# A helical minibinder against a CMP/dCMP-type deaminase domain

A tryptophan on a β-strand is the only aromatic residue in the site studied here, on a CMP/dCMP-type deaminase domain-containing protein. The rest of the site includes one face of a helix and a short loop of aspartate, glycine, isoleucine and proline. All structures and binding outcomes below were predicted by computation, and none came from an assay.

Target sequence: MRYLSGSEEKKALEYLTKVTQIALSSTCERSRCGSIIVQNDEIIGSGFNSPPQNKEESRRCSDPKESYHKKVKDTTCCVHAEQRAIIDALRNNSNQLSSSRLYFIRVDEDGIPLHAGKPYCTICSKMALDVGIEEFVLWHEDGICVYDTNEYNTLSFQYSE

Starting binder, 68 residues: SVERYARRALAIAYLYFGKRADEFKERLEELGKDPDVTEEDVERLFDATLDEYLPEDEKRAAMAALRN

Modelled complex:
Amino acid sequence: MRYLSGSEEKKALEYLTKVTQIALSSTCERSRCGSIIVQNDEIIGSGFNSPPQNKEESRRCSDPKESYHKKVKDTTCCVHAEQRAIIDALRNNSNQLSSSRLYFIRVDEDGIPLHAGKPYCTICSKMALDVGIEEFVLWHEDGICVYDTNEYNTLSFQYSE
Amino acid sequence: SVERYARRALAIAYLYFGKRADEFKERLEELGKDPDVTEEDVERLFDATLDEYLPEDEKRAAMAALRN
């Protein structure tokens, strides 16, 4: 992983601003997120997290998790922002996914962007590896950090507090 | 809406100048007490706040982000 500085940092701030605006559209009650995928200075896919098809009748965020049978996987009702960005890129720009870069932002209830914690999403990083996304960008308290997607995947399986 | 535009401006402020955006948040809350507030009023406040915290090139980038 590496932290960005200078012109790279300024460029990433422009993309994180766009991702933040996308995250403002999220209807997720627990964690409102946005993601974009960039290749050659073009956004090739974008998404925010919400219930499947953006249908409120599919929302399950209020369900008590203990009410589900142990075979029920995954109990998160919302499609992840990263998953949607990948699906969007596959629909519209599939030939541009190889060696692309994914950006992620979470916002709070008021729409204020939040610093990311350590890599934790195994399902998102597995999908990103399969489609050829080369890098994940997170906004940490210490700065804008770029991970190789393989590194992000390894760290996500090693997540601990 | 003016409220949505103000939330967008606030989000950009936190990305560009971090916790100093708390002061902008307070100014936005004061501005919002006027029921006739417009998006232009929000934009003017944002521009004035940028003058306090950012060098000229970063100020232009942040203002362009709000307007797009």

The starting design met the target mainly through helix 1. Binder L15 lay against the tryptophan, target W139, and against T17 and P113. Binder I12, Y16 and R8 rested on target T17, L13 and Q21, respectively. At the target loop, binder L10 and Y14 covered I112, Y14 also reached P113, and R7 hydrogen-bonded to the backbone of D110. From helix 4, binder D57 formed a salt bridge with target K10.

## Helices 1 and 2 and the target loop

When R8L, A11Y and Y14H were introduced together, binding was predicted to weaken greatly. Binder R8 had rested on target Q21, A11 had grazed T20, G111 and P113, and Y14 had covered I112 and P113. The variant could not be placed reliably on the target, so its new contacts were unknown and no single replacement could be blamed. The starting design was kept.

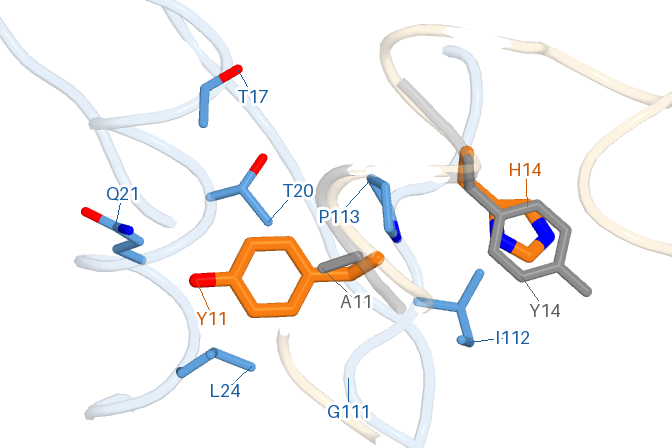
A11Y and Y14H near target T20, G111, I112 and P113, with old side chains in gray, new ones in orange and target residues in blue. Throughout, dashed lines are the polar contacts of just the one model drawn; some don't hold up in repeat predictions, and the text doesn't count them.

K25R, in helix 2, left the binder's predicted hold about as it was. The lysine had only brushed target D110 and I112, whereas the arginine formed a salt bridge with D110. An exposed ion pair competes with water, which may explain the lack of benefit. The replacement was not carried forward.

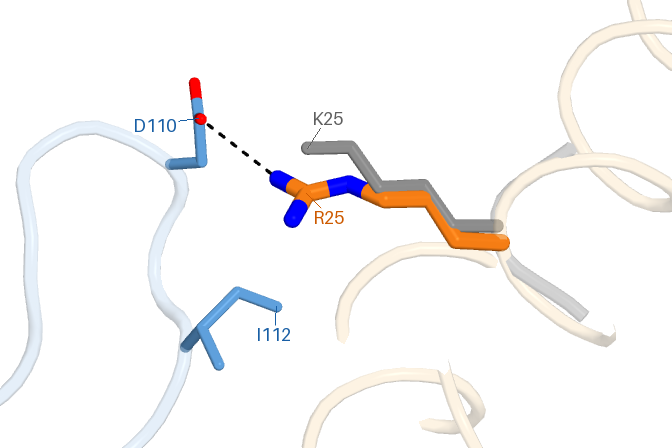
K25R beside target D110 and I112.

Predicted affinity after F17I stood above that of the starting design. Neither side chain at this helix 1 position made lasting contact with the target, although binder A65 in helix 4 now settled against target T17. The smaller residue may have changed how the binder's helices fitted together, but the contacts gave no direct explanation. This variant became the best design so far.

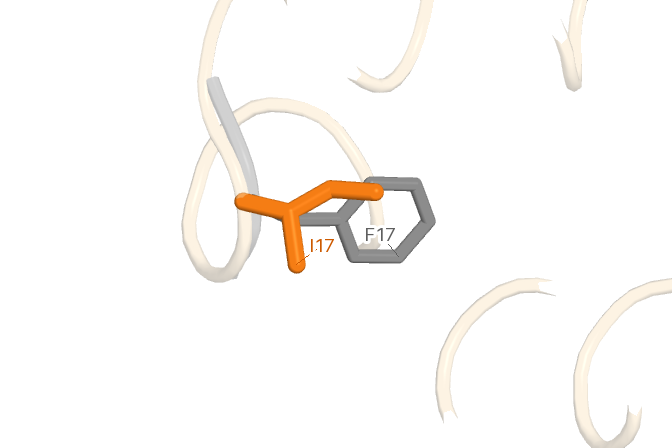
F17I, with no target residue near enough to be drawn.

## Helices 1 and 4 and the target helix

The Y16N variant lost predicted affinity against the best design so far. The tyrosine had lain against target L13, which the asparagine hardly reached. Binder A65 also lost its contact with target T17, while K25 gained one with I112. A short polar amide probably covered the leucine less well than an aromatic ring, and Y16 was retained.

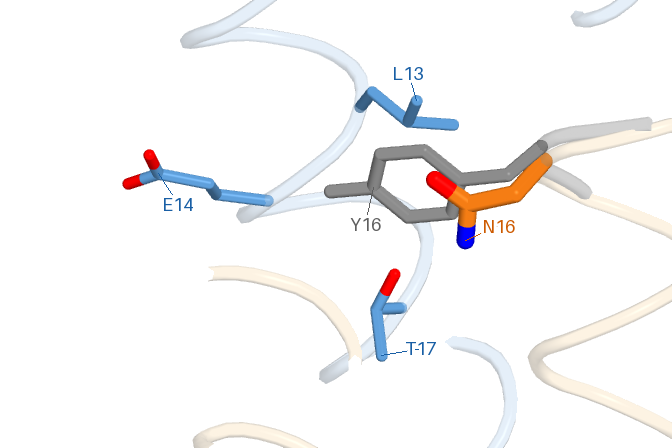
Y16N with target L13, E14 and T17.

With L15Y introduced, binding was expected to weaken sharply. Binder L15 had sat among target T17, P113 and W139, where the helix, loop and strand come together, and the variant had no trustworthy bound arrangement. A longer, rigid ring with a hydroxyl at its tip presumably did not fit the space that suited a branched aliphatic side chain. L15 stayed.

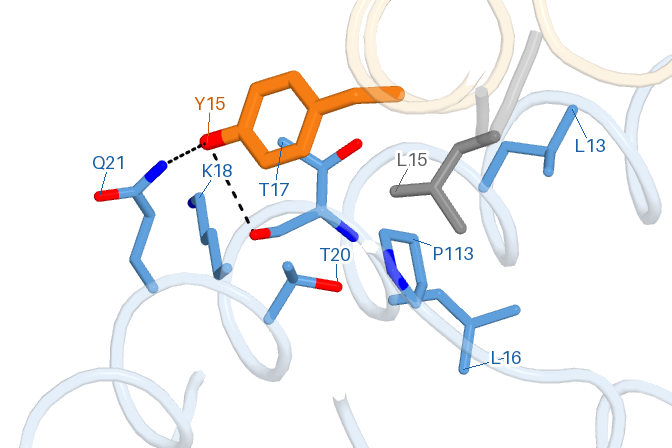
L15Y among target L13, L16, T17, T20 and P113.

A11L, in helix 1, left the modelled hold far looser than that of the best design so far. The alanine had only skimmed target T20, G111 and P113. The leucine pressed against T20 and I112, and binder R7 regained its hydrogen bond to the backbone of target D110. These added contacts did not account for the loss. One possibility was that the larger side chain kept helix 1 from seating closely. The alanine was kept.

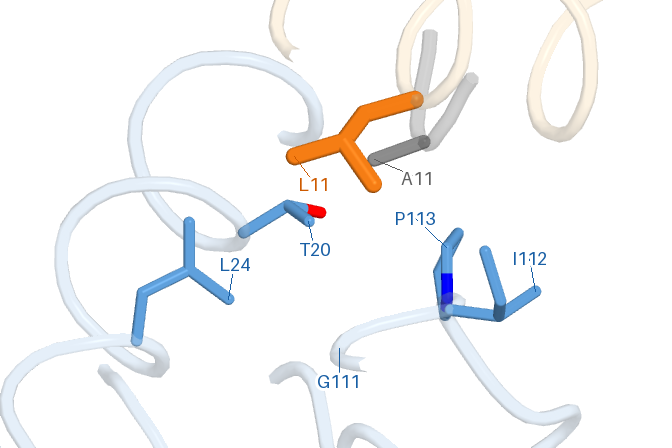
A11L between target T20 and the loop residues G111, I112 and P113.

Computed affinity after A65R stood below that of the best design so far. The alanine, in helix 4, had rested on target T17. The arginine kept that contact and extended to E14, but it also brought a positive charge close to target K18. Repulsion or the added bulk may have outweighed the extra contact, and the replacement was dropped.

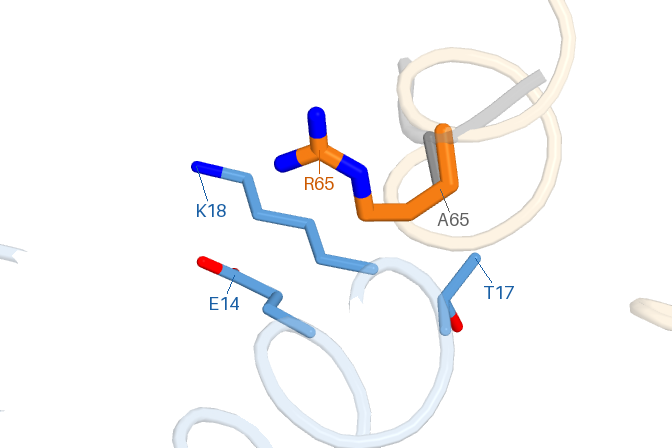
A65R near target E14, T17 and K18.

The A11E variant lost a great deal of predicted affinity. The alanine's light contacts with target T20, G111 and P113 gave way to a complex that could not be modelled with confidence. Burying a carboxylate there would probably be costly, but uncharged leucine had also fared badly, so limited room was the simplest inference covering both. A11 remained.

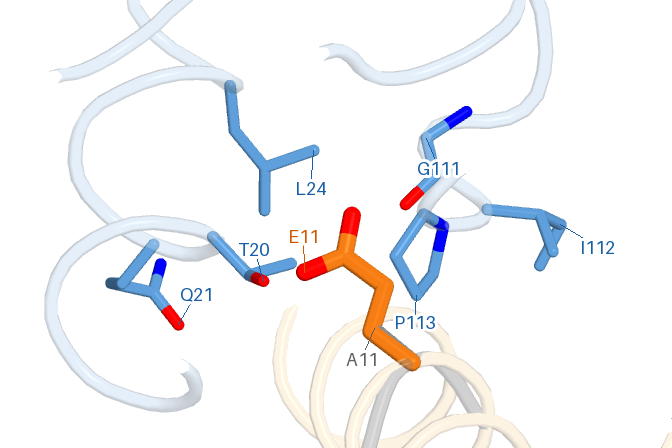
A11E, with the variant laid onto the earlier design's pose, near target T20, G111, I112 and P113.

When R8S was introduced into helix 1, binding was predicted to improve. In the best design so far, the arginine had both leaned on target Q21 and hydrogen-bonded to it, and the serine kept just the hydrogen bond. At target I112, binder K25 gained a contact and L10 lost one. Serine may have satisfied Q21 without the cost of immobilizing a long, flexible side chain. This variant, carrying F17I and R8S, became the best design so far.

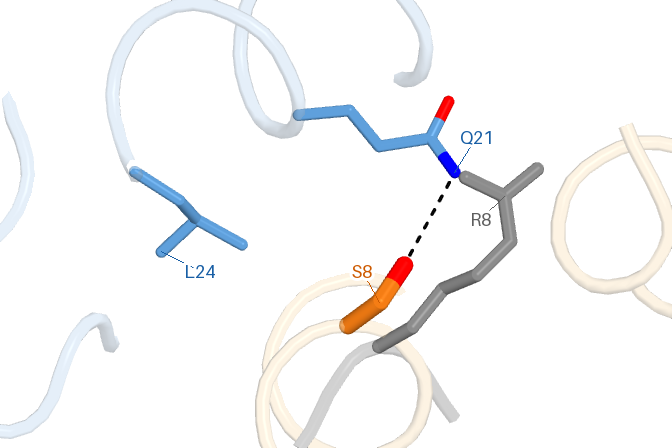
R8S beside target Q21 and L24.

## The rim of the site and the outer helices

K25R, now made in the design with S8, left the predicted hold essentially unchanged. Here the lysine already formed a salt bridge with target D110 and lay against I112. The arginine preserved the bridge but not the I112 contact. Either basic residue seemed able to serve the aspartate, and the lysine was kept.

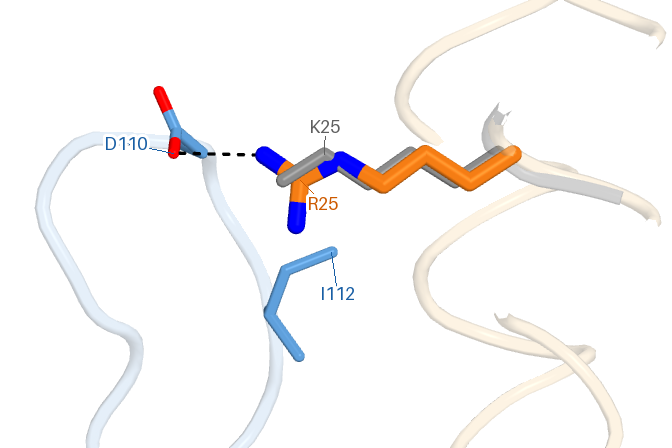
K25R next to target D110 and I112.

Predicted affinity after E40A stood level with that of the best design so far. This helix 3 position had no persistent contact with the target as either residue. Elsewhere, binder R7 recovered its hydrogen bond to the backbone of target D110 and L10 returned to I112, without evident benefit. The replacement was not adopted.

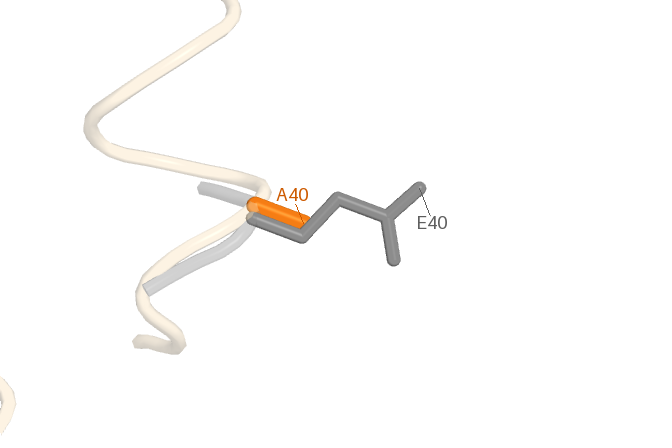
E40A, with no target residue close enough to show.

The S8N variant lost computed affinity. The serine's hydrogen bond to target Q21 disappeared, and the asparagine only grazed Q21 and L24. Binder K25 also lost both its salt bridge with target D110 and its contact with I112, although L10 picked up I112. Polarity alone was apparently insufficient at position 8, where the length and geometry of the side chain probably mattered too. S8 was retained.

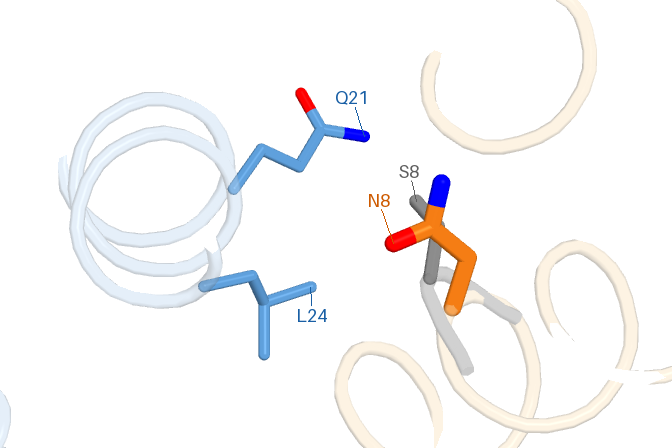
S8N near target Q21 and L24.

With E52K introduced into helix 3, binding was expected to stay about the same. Neither the glutamate nor the lysine engaged the target consistently, so the reversed charge probably had no close partner there to attract or repel. The best design so far was unchanged.

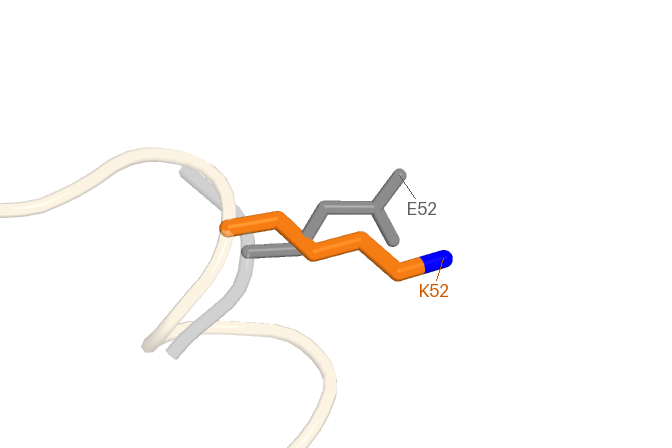
E52K, with no target residue within drawing range.

D36G left the modelled hold much as it was. This residue sat in a binder loop and made no sustained contact with the target before or after. Loops often accommodate glycine's flexibility, which may be why the change was tolerated. It was not carried forward.

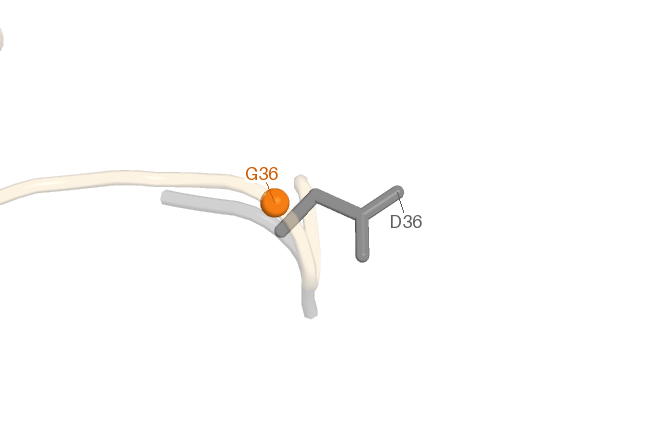
D36G, with no target residue nearby to draw.

Computed affinity after E29A stood about level with that of the best design so far. Neither residue at this helix 2 position held a contact with the target, and alanine generally suits a helix, so little was likely to be disturbed. E29 was kept.

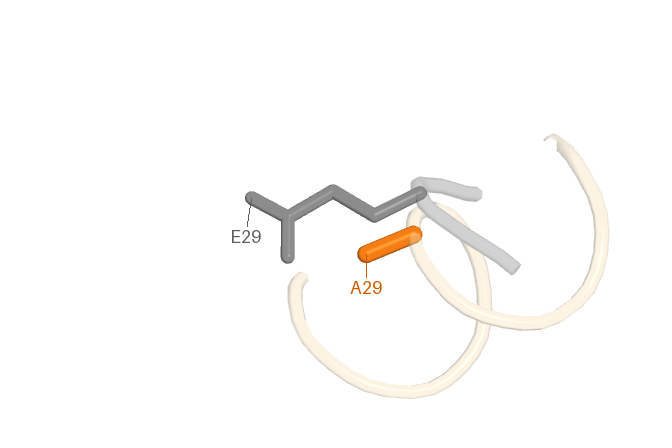
E29A, with no target residue close enough to appear.

## Helices 2 and 4 at the edges of the site

The variant combining K25R, G32M and A65G gained a great deal of predicted affinity. Binder R25 made the same contacts as the lysine, a salt bridge to target D110 and a contact with I112. Position 32, in helix 2, stayed clear of the target. In helix 4, G65 gave up the alanine's contact with target T17 but kept its backbone hydrogen bond to Q21.

These contacts did not explain the gain. Methionine may have steadied helix 2, since it favors helices more than glycine does, and G65 may have allowed a closer approach. K25R alone had made little difference and the other two were not tested separately, so the credit belonged to the combination. All three were carried into the best design so far.

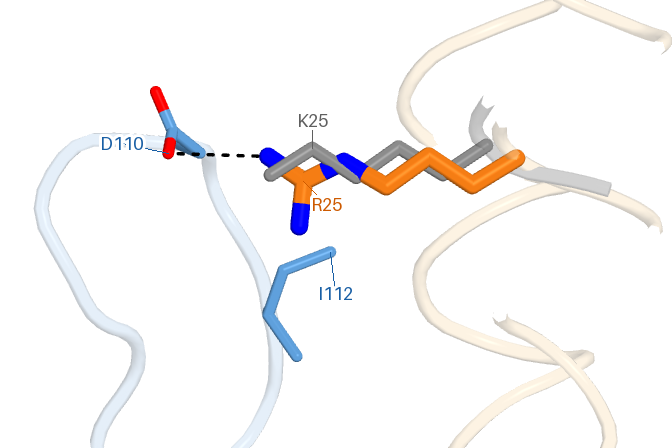
K25R with target D110 and I112.

When A61W was introduced into helix 4, binding was predicted to weaken greatly. The alanine had rested on target E14, and the tryptophan lay against both K10 and E14. Meanwhile, binder L15 lost its contact with target P113. The bulky indole may have wedged the binder away from the site, adding contact at the edge at the expense of the center. A61 was kept.

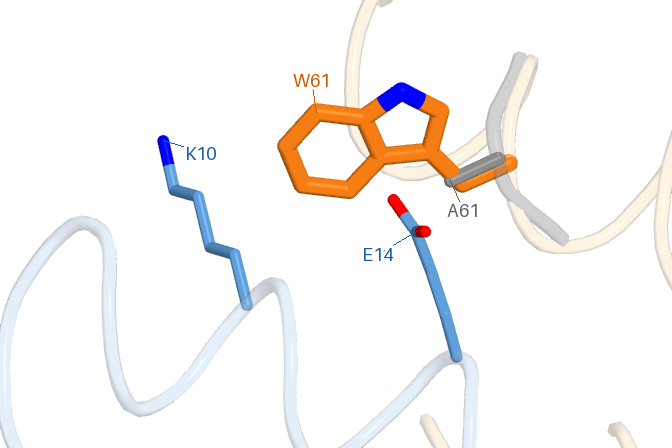
A61W against target K10 and E14.

## The complete interface

The best design overall carried R8S, F17I, K25R, G32M and A65G. Its predicted binding was far better than that of the starting design, and its interface was modelled with confidence.

Final binder: SVERYARSALAIAYLYIGKRADEFRERLEELMKDPDVTEEDVERLFDATLDEYLPEDEKRAAMAGLRN

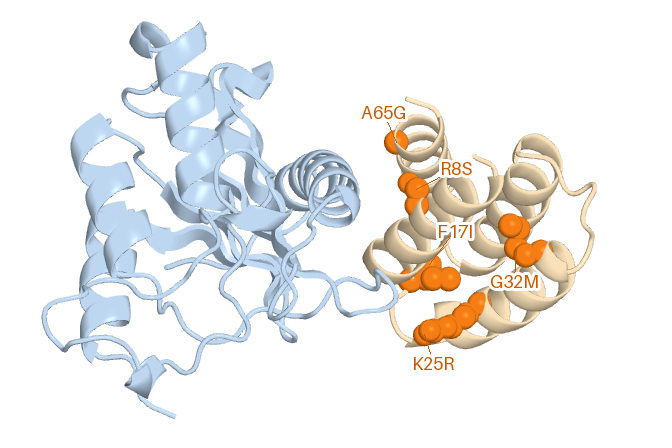
The whole final complex, with the target in pale blue, the binder in pale orange and side chains that differ from the start as orange spheres.

The predictions favored a hydrophobic face on binder helix 1, with leucine at position 15 against target L16, T17, P113 and W139, and an aromatic residue at 16 over L13. Binder I12 on target T17 and Y14 on I112 and P113 completed that face, though neither was varied alone. Position 11 did best as alanine.

Around this face, the predictions favored serine at binder position 8 to hydrogen-bond with target Q21, and either lysine or arginine at 25 beside D110. On helix 4, binder D57 and E58 met target K10, while small residues suited position 61 against E14 and position 65, whose backbone bonded to Q21. Away from the target, I17 was favored, as was M32 in combination with R25 and G65, while positions 29, 36, 40 and 52 tolerated the replacements tried.

The predictions argued against enlarging binder positions 11, 15 or 61, placing asparagine at 8 or 16, and bringing a long cationic side chain at 65 close to target K18, even where the larger residue added contacts.